Scientist: The target is a response regulatory domain-containing protein from Niabella, possibly just one domain of it, and the binder is a helical minibinder.

Target sequence: MKKDVLIIEDDNDTGYLVAYVLKGAHYEVRRGASASDLEFELSAKLPDVILLDIMLPDGNGIDLCRKIKKSKLTSHIPVIIMSAHQSGNLEAARADGFINKTFRIMEVIASVKRVC

Starting binder: SPNFTEEEKKLIEKYKKEGLDVLADLTAILVEYLENKSFSEESKELFKKLEKEFEELEEKSKNIDDRSLKMIVQNTKNGIKEVKEYMEKIAKQ

Predicted structure:
Amino acid sequence: MKKDVLIIEDDNDTGYLVAYVLKGAHYEVRRGASASDLEFELSAKLPDVILLDIMLPDGNGIDLCRKIKKSKLTSHIPVIIMSAHQSGNLEAARADGFINKTFRIMEVIASVKRVC
Amino acid sequence: SPNFTEEEKKLIEKYKKEGLDVLADLTAILVEYLENKSFSEESKELFKKLEKEFEELEEKSKNIDDRSLKMIVQNTKNGIKEVKEYMEKIAKQ
């Protein structure tokens, strides 16, 4: 059974690229563009991993990661922060991993495989 | 862009999908490498096909001023280079 990856990223081009890389790596992929989409997708079905952009139109991905980790319903779900900055800040709220948006394919695959 | 006809928009979406499909196949090759620490003959043959498909896509799309298409083509090109780097590294061992 394929692992389910939820990608929350408001930049459509970046979201498509990461989704197609993960599809090629044999993951099932769901996409959302906002904090509201994250809430909706979590209420519909819990994913095996969340890739979460820091900058969203209706929220901050770091704060959302903290909220995910505090809830008994979702705290078990690994969260990988996506950022345009070179280094993921470790204050990225108990995140389980980090992907730079200027990524190599292997970095995306390895980051997801490490936490799933 | 706002200046594209409906036919041009459909062609742009087709090219985007072609690029994304190549990127997905490149990823599958790298996943095989991660699992086996080698490239199968099937993957080497696929990579040659993907290089040719990408060269055709790059040529077909080079004069199309669509930001999304340009980004997809550039990232797919980077993926070609990435797989080639791994294959060359193994060949030197």
């Amino acid at each position: 059974m394929k692992k389910d990856v939820l990608i929350i990223e408001d930049d459509n081009d970046t979201g498509y690229l990461v989704a197609y890389v993960l599809k090629g790596a044999h993951y099932e992929v769901r996409r959302g563009a906002s904090a509201s989409d994250l809430e909706f997708e979590l209420s519909a079905k819990l994913p095996d991993v969340i890739l979460l952009d820091i900058m969203l139109p209706d929220g901050n991905g770091i704060d959302l990661c903290r909220k995910i980790k505090k809830s008994k319903l979702t705290s078990h779900i690994p969260v990988i922060i996506m950022s345009a900055h070179q280094s993921g800040n470790l204050e990225a709220a108990r995140a389980d991993g980090f992907i730079n948006k200027t990524f190599r394919i292997m970095e995306v695959i390895a980051s997801v495989k490490r936490v799933c | 862009s706002p200046n594209f006809t409906e036919e041009e928009k459909k062609l742009i979406e087709k090219y985007k999908k072609e690029g994304l499909d190549v990127l997905a196949d490149l990823t599958a090759i790298l996943v095989e490498y991660l699992e086996n620490k080698s490239f199968s003959e099937e993957s080497k043959e696929l990579f040659k096909k993907l290089e040719k498909e990408f060269e055709e896509l790059e040529e077909k799309s080079k004069n199309i001023d669509d930001r999304s298409l340009k980004m997809i083509v550039q990232n797919t090109k980077n993926g070609i280079k990435e797989v080639k780097e791994y294959m060359e590294k193994i060949a030197k061992q």

Where do they meet?

Colleague: The binder's first and third helices cover a largely hydrophobic target patch, including Leu17, Tyr20, Val21, Ile105, Met106 and Ile109, with charged Asp13 and Arg104 at its edges. All structures and effects here are computed predictions, with no binding measurements behind them.

Scientist: The binder's Leu34 rests on target Met106, and its Glu85 forms a salt bridge with target Arg104. Does mutating Leu34 to Phe and Glu85 to Met disrupt association?

Colleague: Yes, predicted association suffers. Phe34 reaches target Ile109 and Ala110 instead, Met85 has no steady partner, and the first helix loses some packing. Either the ring or the missing charge could be responsible.

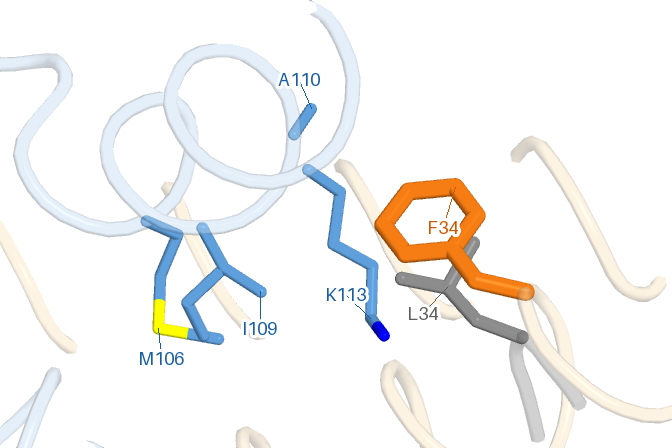
Leu34 to Phe near target Met106, Ile109 and Ala110, with the old side chain gray, the new one orange and target residues blue. Throughout, dashed lines are the polar contacts of just the one model drawn; some don't hold up in repeat predictions, and the text doesn't count them.

Scientist: Leu30 lies against target Ile105 and Met106, while Tyr33 grazes Met106. Do Leu30 to Glu and Tyr33 to Phe cost us binding?

Colleague: Yes, a great deal in the prediction. Phe33 makes no lasting contact. Glu30 keeps both neighbours, so a charge now sits against hydrophobic side chains, a likely though unisolated cause.

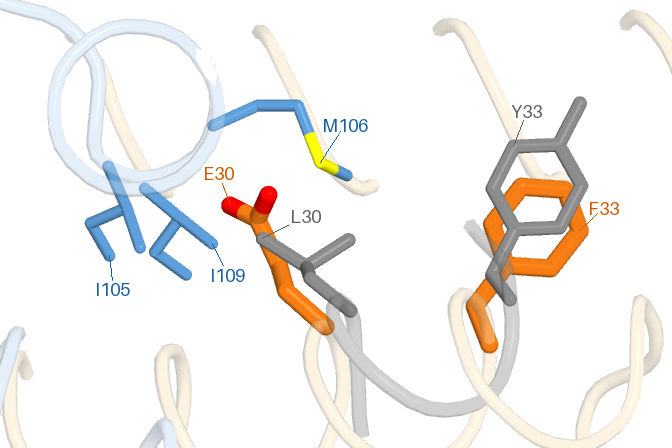
Leu30 to Glu and Tyr33 to Phe, with target Ile105, Met106 and Ile109.

Scientist: Ala24 touches target Tyr20, and Ala28 just brushes target Gly24. Do Ala24 to Arg and Ala28 to Phe improve binding?

Colleague: No, the predicted effect is roughly neutral. Arg24 still meets Tyr20, and Phe28 lies on target Gly24 and His26. This edge seems to accept bulk without rewarding it.

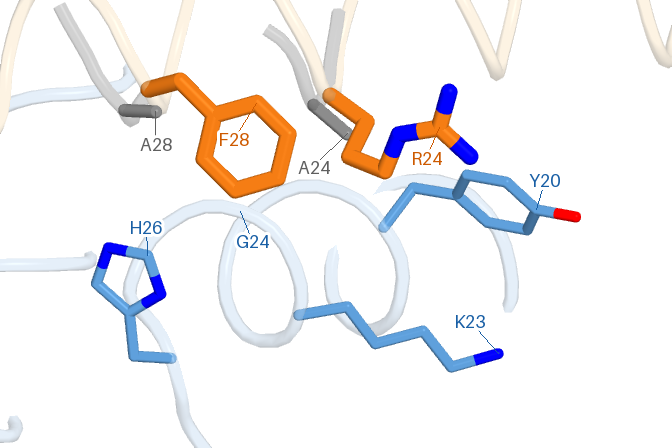
Ala24 to Arg and Ala28 to Phe, with target Tyr20, Gly24 and His26.

Scientist: Leu26 and Gly79 both skim target Ile105. How do Leu26 to Val and Gly79 to Leu affect the thermodynamic favourability of binding?

Colleague: It goes down in the model. Val26 loses touch, and Leu79 presses on Ile105 while the binder's Leu23 and Thr27 come off it. The added bulk may displace existing packing.

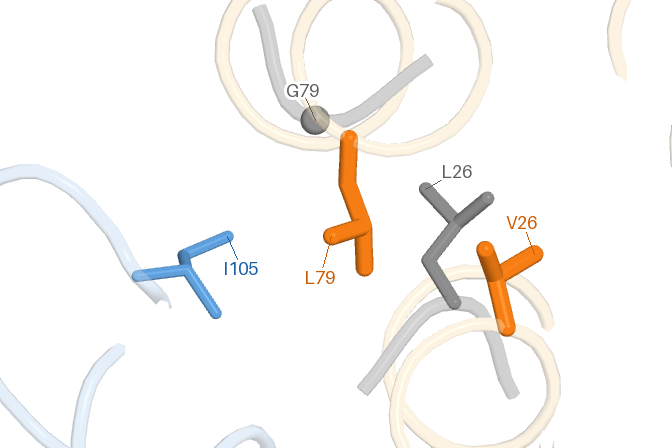
Gly79 to Leu and Leu26 to Val, with target Ile105.

Scientist: Back to Leu34, on target Met106. Does Leu34 to Glu alone make a weaker binder?

Colleague: No, a stronger one by prediction, and it becomes the working design. Glu34 still rests on Met106, so the contacts don't explain the gain. A charge may suit this rim position, with target Lys113 nearby.

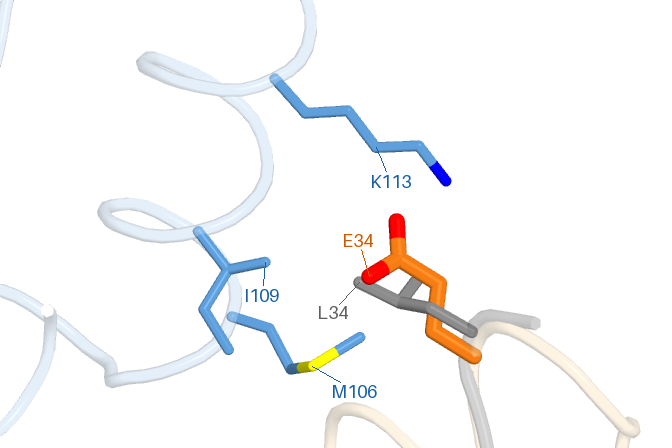
Leu34 to Glu, with target Met106, Ile109 and Lys113.

Scientist: Thr27 nestles among target Val21, Gly24, Ala25, Ile105 and Ile109, and Glu34 touches Met106. Do Thr27 to Trp and Glu34 to Met disrupt association?

Colleague: Yes, severely, according to the model, which cannot place this variant with any confidence. Tryptophan is probably too large for that enclosed spot, though Met34 may contribute.

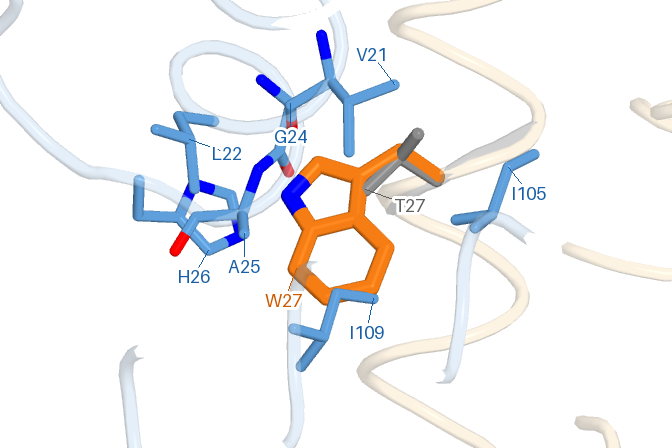
Thr27 to Trp laid onto the earlier design's pose, with target Val21, Gly24, Ala25, Ile105 and Ile109.

Scientist: Leu20 sits on target Tyr16, Leu17 and Tyr20, and Tyr86 on target Met106. Is there a cost to Leu20 to Trp with Tyr86 to Met?

Colleague: Yes, predicted binding falls sharply. Trp20 misses target Tyr20, Met86 hardly reaches Met106, and the binder's Glu82 loses a salt bridge to target Arg104. The bulky ring may unsettle the fit, but both ends of the interface change together.

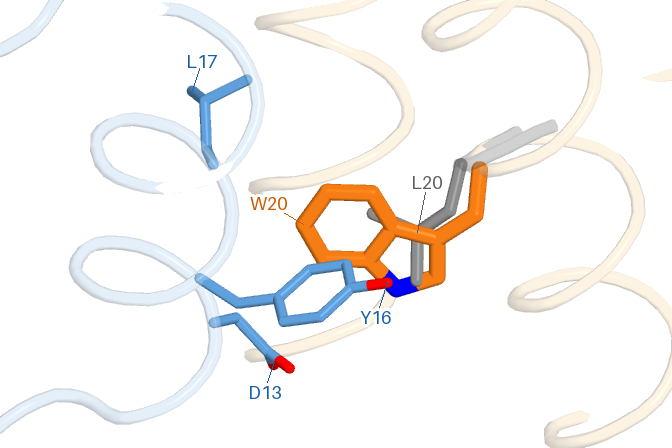
Leu20 to Trp, with the old binder laid onto the new pose, beside target Asp13, Tyr16 and Leu17.

Scientist: Does Tyr86 to Ala alone, removing the ring that lies on target Met106, improve binding?

Colleague: No, it worsens predicted binding. Alanine makes no steady contact, which suggests the ring provides useful cover for the methionine.

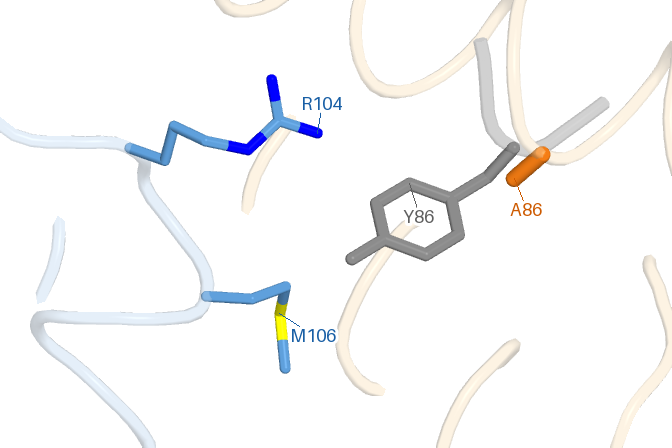
Tyr86 to Ala, with target Arg104 and Met106.

Scientist: Thr27 occupies its pocket by target Val21 and Ala25. Glu82 pairs with target Arg104 and hydrogen-bonds to the backbone of Ile105 and Met106. What do Thr27 to Ile and Glu82 to Leu do to the favourability of binding?

Colleague: It goes up in the prediction, and this becomes the working design. The pose shifts: Ile27 and the binder's Leu23 both gain target Tyr20 and Met106, and Leu82 lies on Met106. Hydrophobic packing in the new pose may outweigh the lost polar bonds, though neither mutation can take sole credit.

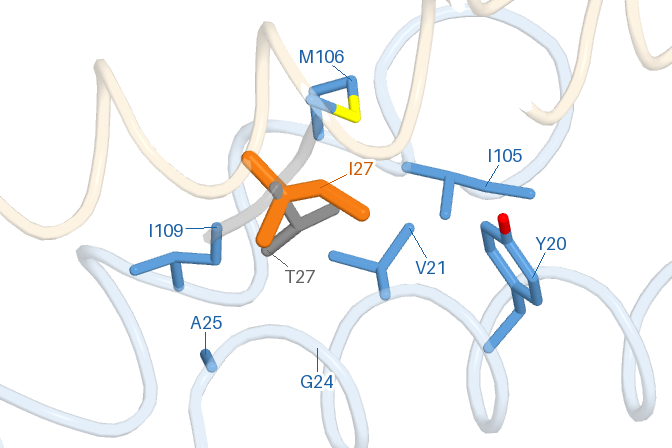
Thr27 to Ile, with target Tyr20, Val21, Ala25, Met106 and Ile109.

Scientist: Val31 touches target Ala25, and Met71 lies over target Asp13 and Thr14. Do Val31 to Leu and Met71 to Val weaken the binder?

Colleague: Yes, it is predicted to be much weaker. Val71 no longer reaches Thr14, and Leu31 keeps Ala25 while the binder's Ile27 loses it. Lost reach, crowding or both could explain this.

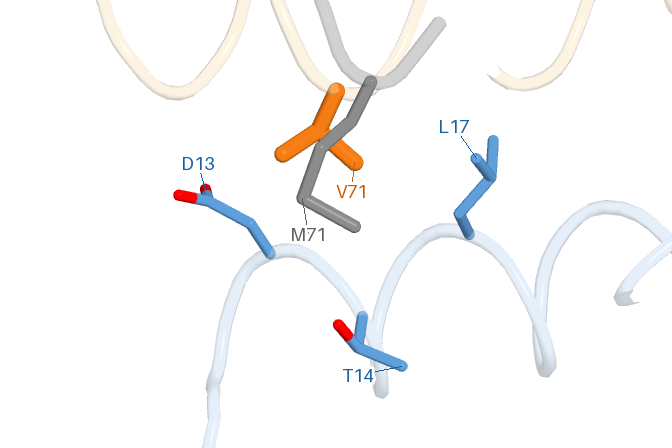
Met71 to Val, with target Asp13, Thr14 and Leu17.

Scientist: Ala24 now only grazes target Tyr20, while Ile27 contacts Tyr20, Met106 and the pocket between them. Do Ala24 to Gly and Ile27 to Thr disrupt association?

Colleague: No, predicted association is promoted, and both mutations enter the working design. Thr27 keeps target Val21, Gly24, Ala25 and Ile109, the new glycine still grazes Tyr20, and the binder's Asn75 gains a hydrogen bond to the target's Arg104 backbone. Smaller side chains may let the helices settle better.

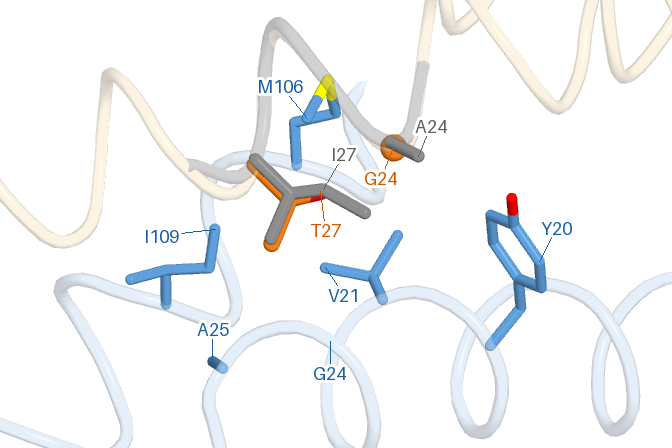
Ile27 to Thr and Ala24 to Gly, with target Tyr20, Val21, Ala25 and Ile109.

Scientist: Leu82 now lightly touches target Met106 and Glu107, and Lys92 has no steady contact. Do Leu82 to Glu and Lys92 to Ser cost us anything?

Colleague: Yes, much of the predicted binding. Ser92 stays out of contact, and Glu82 recovers its salt bridge and backbone bonds. But the pose shifts, taking the binder's Leu23 off target Met106 and Leu30 off Ile109. Glutamate probably favours a poorer overall fit, despite its attractive local bonds.

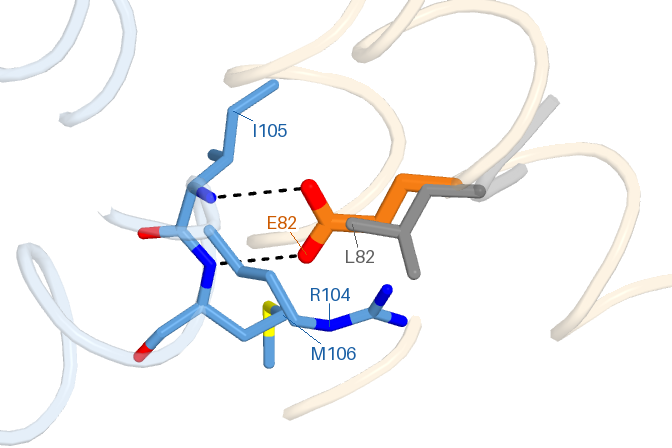
Leu82 to Glu, with the old binder laid onto the new pose, beside target Arg104, Ile105 and Met106.

Scientist: Asn75 touches target Leu17, Phe103 and Ile105, and hydrogen-bonds to the backbone of Arg104 and Ile105. Lys84 has no steady partner. Do Asn75 to Leu and Lys84 to Glu improve binding?

Colleague: No, modelled binding gets worse. Glu84 remains free, and Leu75 meets target Leu17, Ile105 and Met106 but cannot make those hydrogen bonds. The binder's Gln74 and Asn78 also lose contacts with target Phe103, so the grip on that loop seems to loosen.

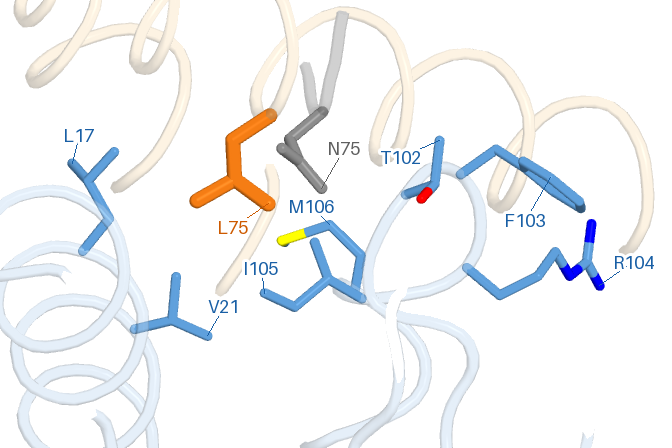
Asn75 to Leu, with target Leu17, Phe103, Arg104, Ile105 and Met106.

Scientist: How is favourability affected by Lys84 to Glu alone, at that position away from the target?

Colleague: It is essentially unaffected in the model, and Glu84 finds no partner. That points to Leu75 as the source of the previous loss. The working design keeps Lys84.

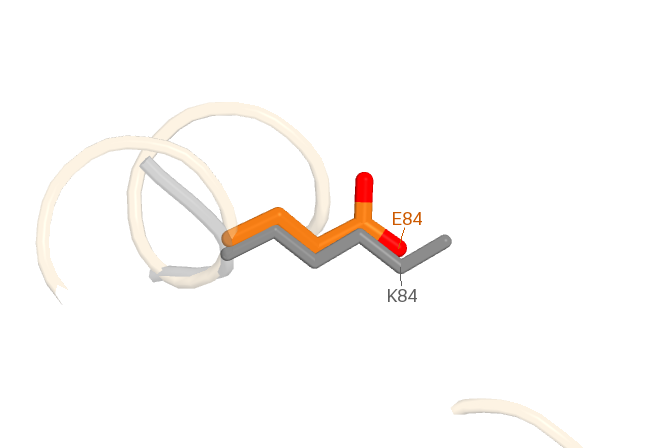
Lys84 to Glu, with no target residue close enough to draw.

Scientist: Asn75 holds that target loop, and Gly79 sits just within reach of target Met106. Do Asn75 to Phe and Gly79 to Tyr make a weaker binder?

Colleague: Yes, far weaker by prediction, with no reliable placement on the target. Two rings probably overcrowd this close approach, and the asparagine's hydrogen bonds are gone too.

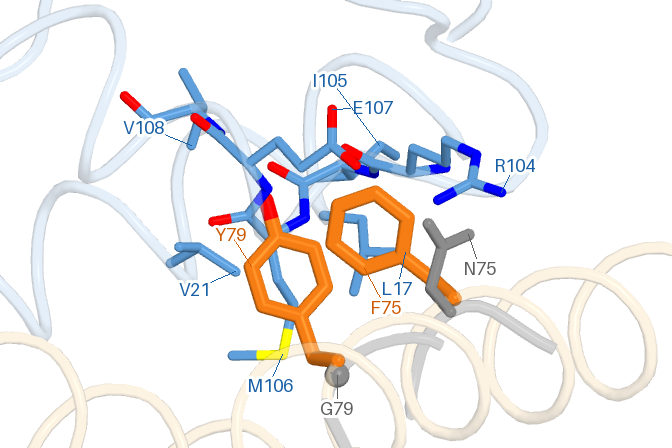
Asn75 to Phe and Gly79 to Tyr laid onto the earlier design's pose, with target Leu17, Arg104, Ile105 and Met106.

Scientist: Glu51, on the second helix, makes no lasting target contact. Does Glu51 to Lys disrupt association?

Colleague: No, predicted association is about the same. Lys51 also stays clear, presumably too distant for its charge to matter, and Glu51 is retained.

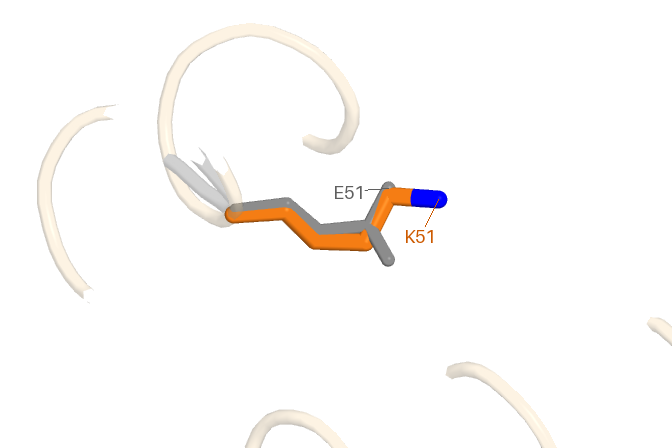
Glu51 to Lys, with no target residue close enough to draw.

Scientist: Tyr86 now only brushes target Ala110. Does Tyr86 to Met cost any binding?

Colleague: Yes, the model shows a loss. Met86 has no steady contact, and the binder's Glu34 comes off Ala110 as well. The ring may support neighbouring packing beyond its own light touch.

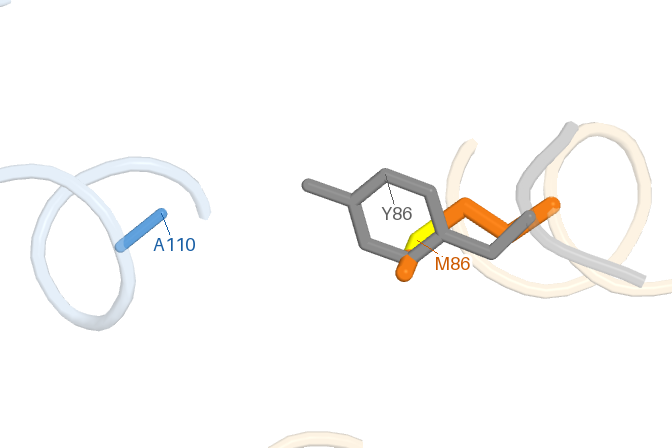
Tyr86 to Met, with target Ala110.

Scientist: Thr27 sits among target Val21, Gly24, Ala25 and Ile109, and Asn75 bonds to the loop backbone. Do Thr27 to Ile and Asn75 to Leu improve binding?

Colleague: No, the prediction is roughly neutral, so neither is kept. Ile27 adds target Tyr20, while Leu75 again trades hydrogen bonds for contact with Met106. Isoleucine's extra packing may offset that loss, so threonine isn't necessarily the better choice in every context.

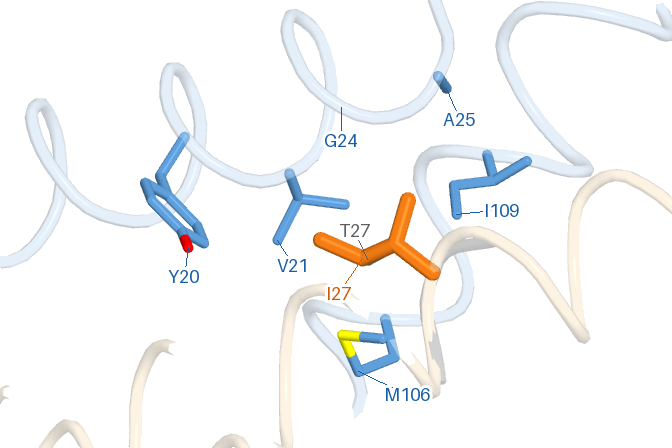
Thr27 to Ile, with target Tyr20, Val21, Ala25 and Ile109.

Scientist: Which design is best overall?

Colleague: The working design carrying Ala24 to Gly, Leu34 to Glu and Glu82 to Leu, with Thr27 restored. It has a confidently modelled interface and is predicted to bind far better than the start.

Final binder: SPNFTEEEKKLIEKYKKEGLDVLGDLTAILVEYEENKSFSEESKELFKKLEKEFEELEEKSKNIDDRSLKMIVQNTKNGIKLVKEYMEKIAKQ

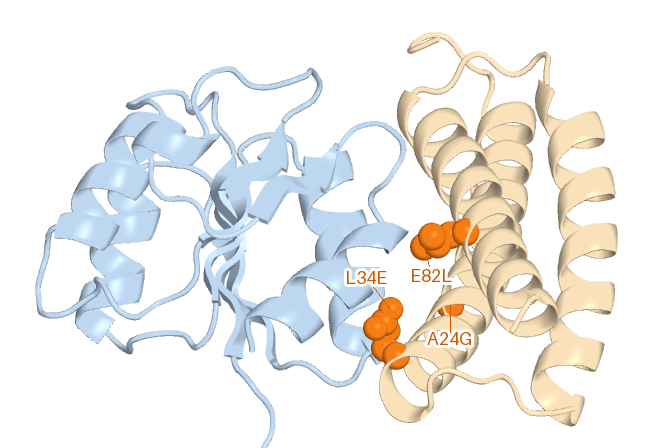
The whole final complex, with the target pale blue, the binder pale orange and side chains that differ from the start as orange spheres.

Scientist: So what does this target want from a binder?

Colleague: The predictions favour hydrophobic packing from the first helix, with leucines at binder positions 20, 23, 26 and 30 covering target Tyr16, Leu17, Tyr20, Val21, Met106 and Ile109. Position 27 suits a compact, branched residue, threonine or isoleucine, with glycine at 24 alongside and glutamate at 34 on the rim.

On the third helix, they favour Asn75 bonding to the target's loop backbone, flanked by Gln74 and Asn78 on target Phe103. Met71 reaches target Thr14, Arg67 pairs with target Asp11 and Asp13, and position 86 prefers tyrosine. Leucine at 82 appears better than a salt-bridging glutamate.

They argue against large rings at binder positions 20, 27, 75 and 79, charge at 30 and shortening at 71, although each of those warnings comes from paired mutations.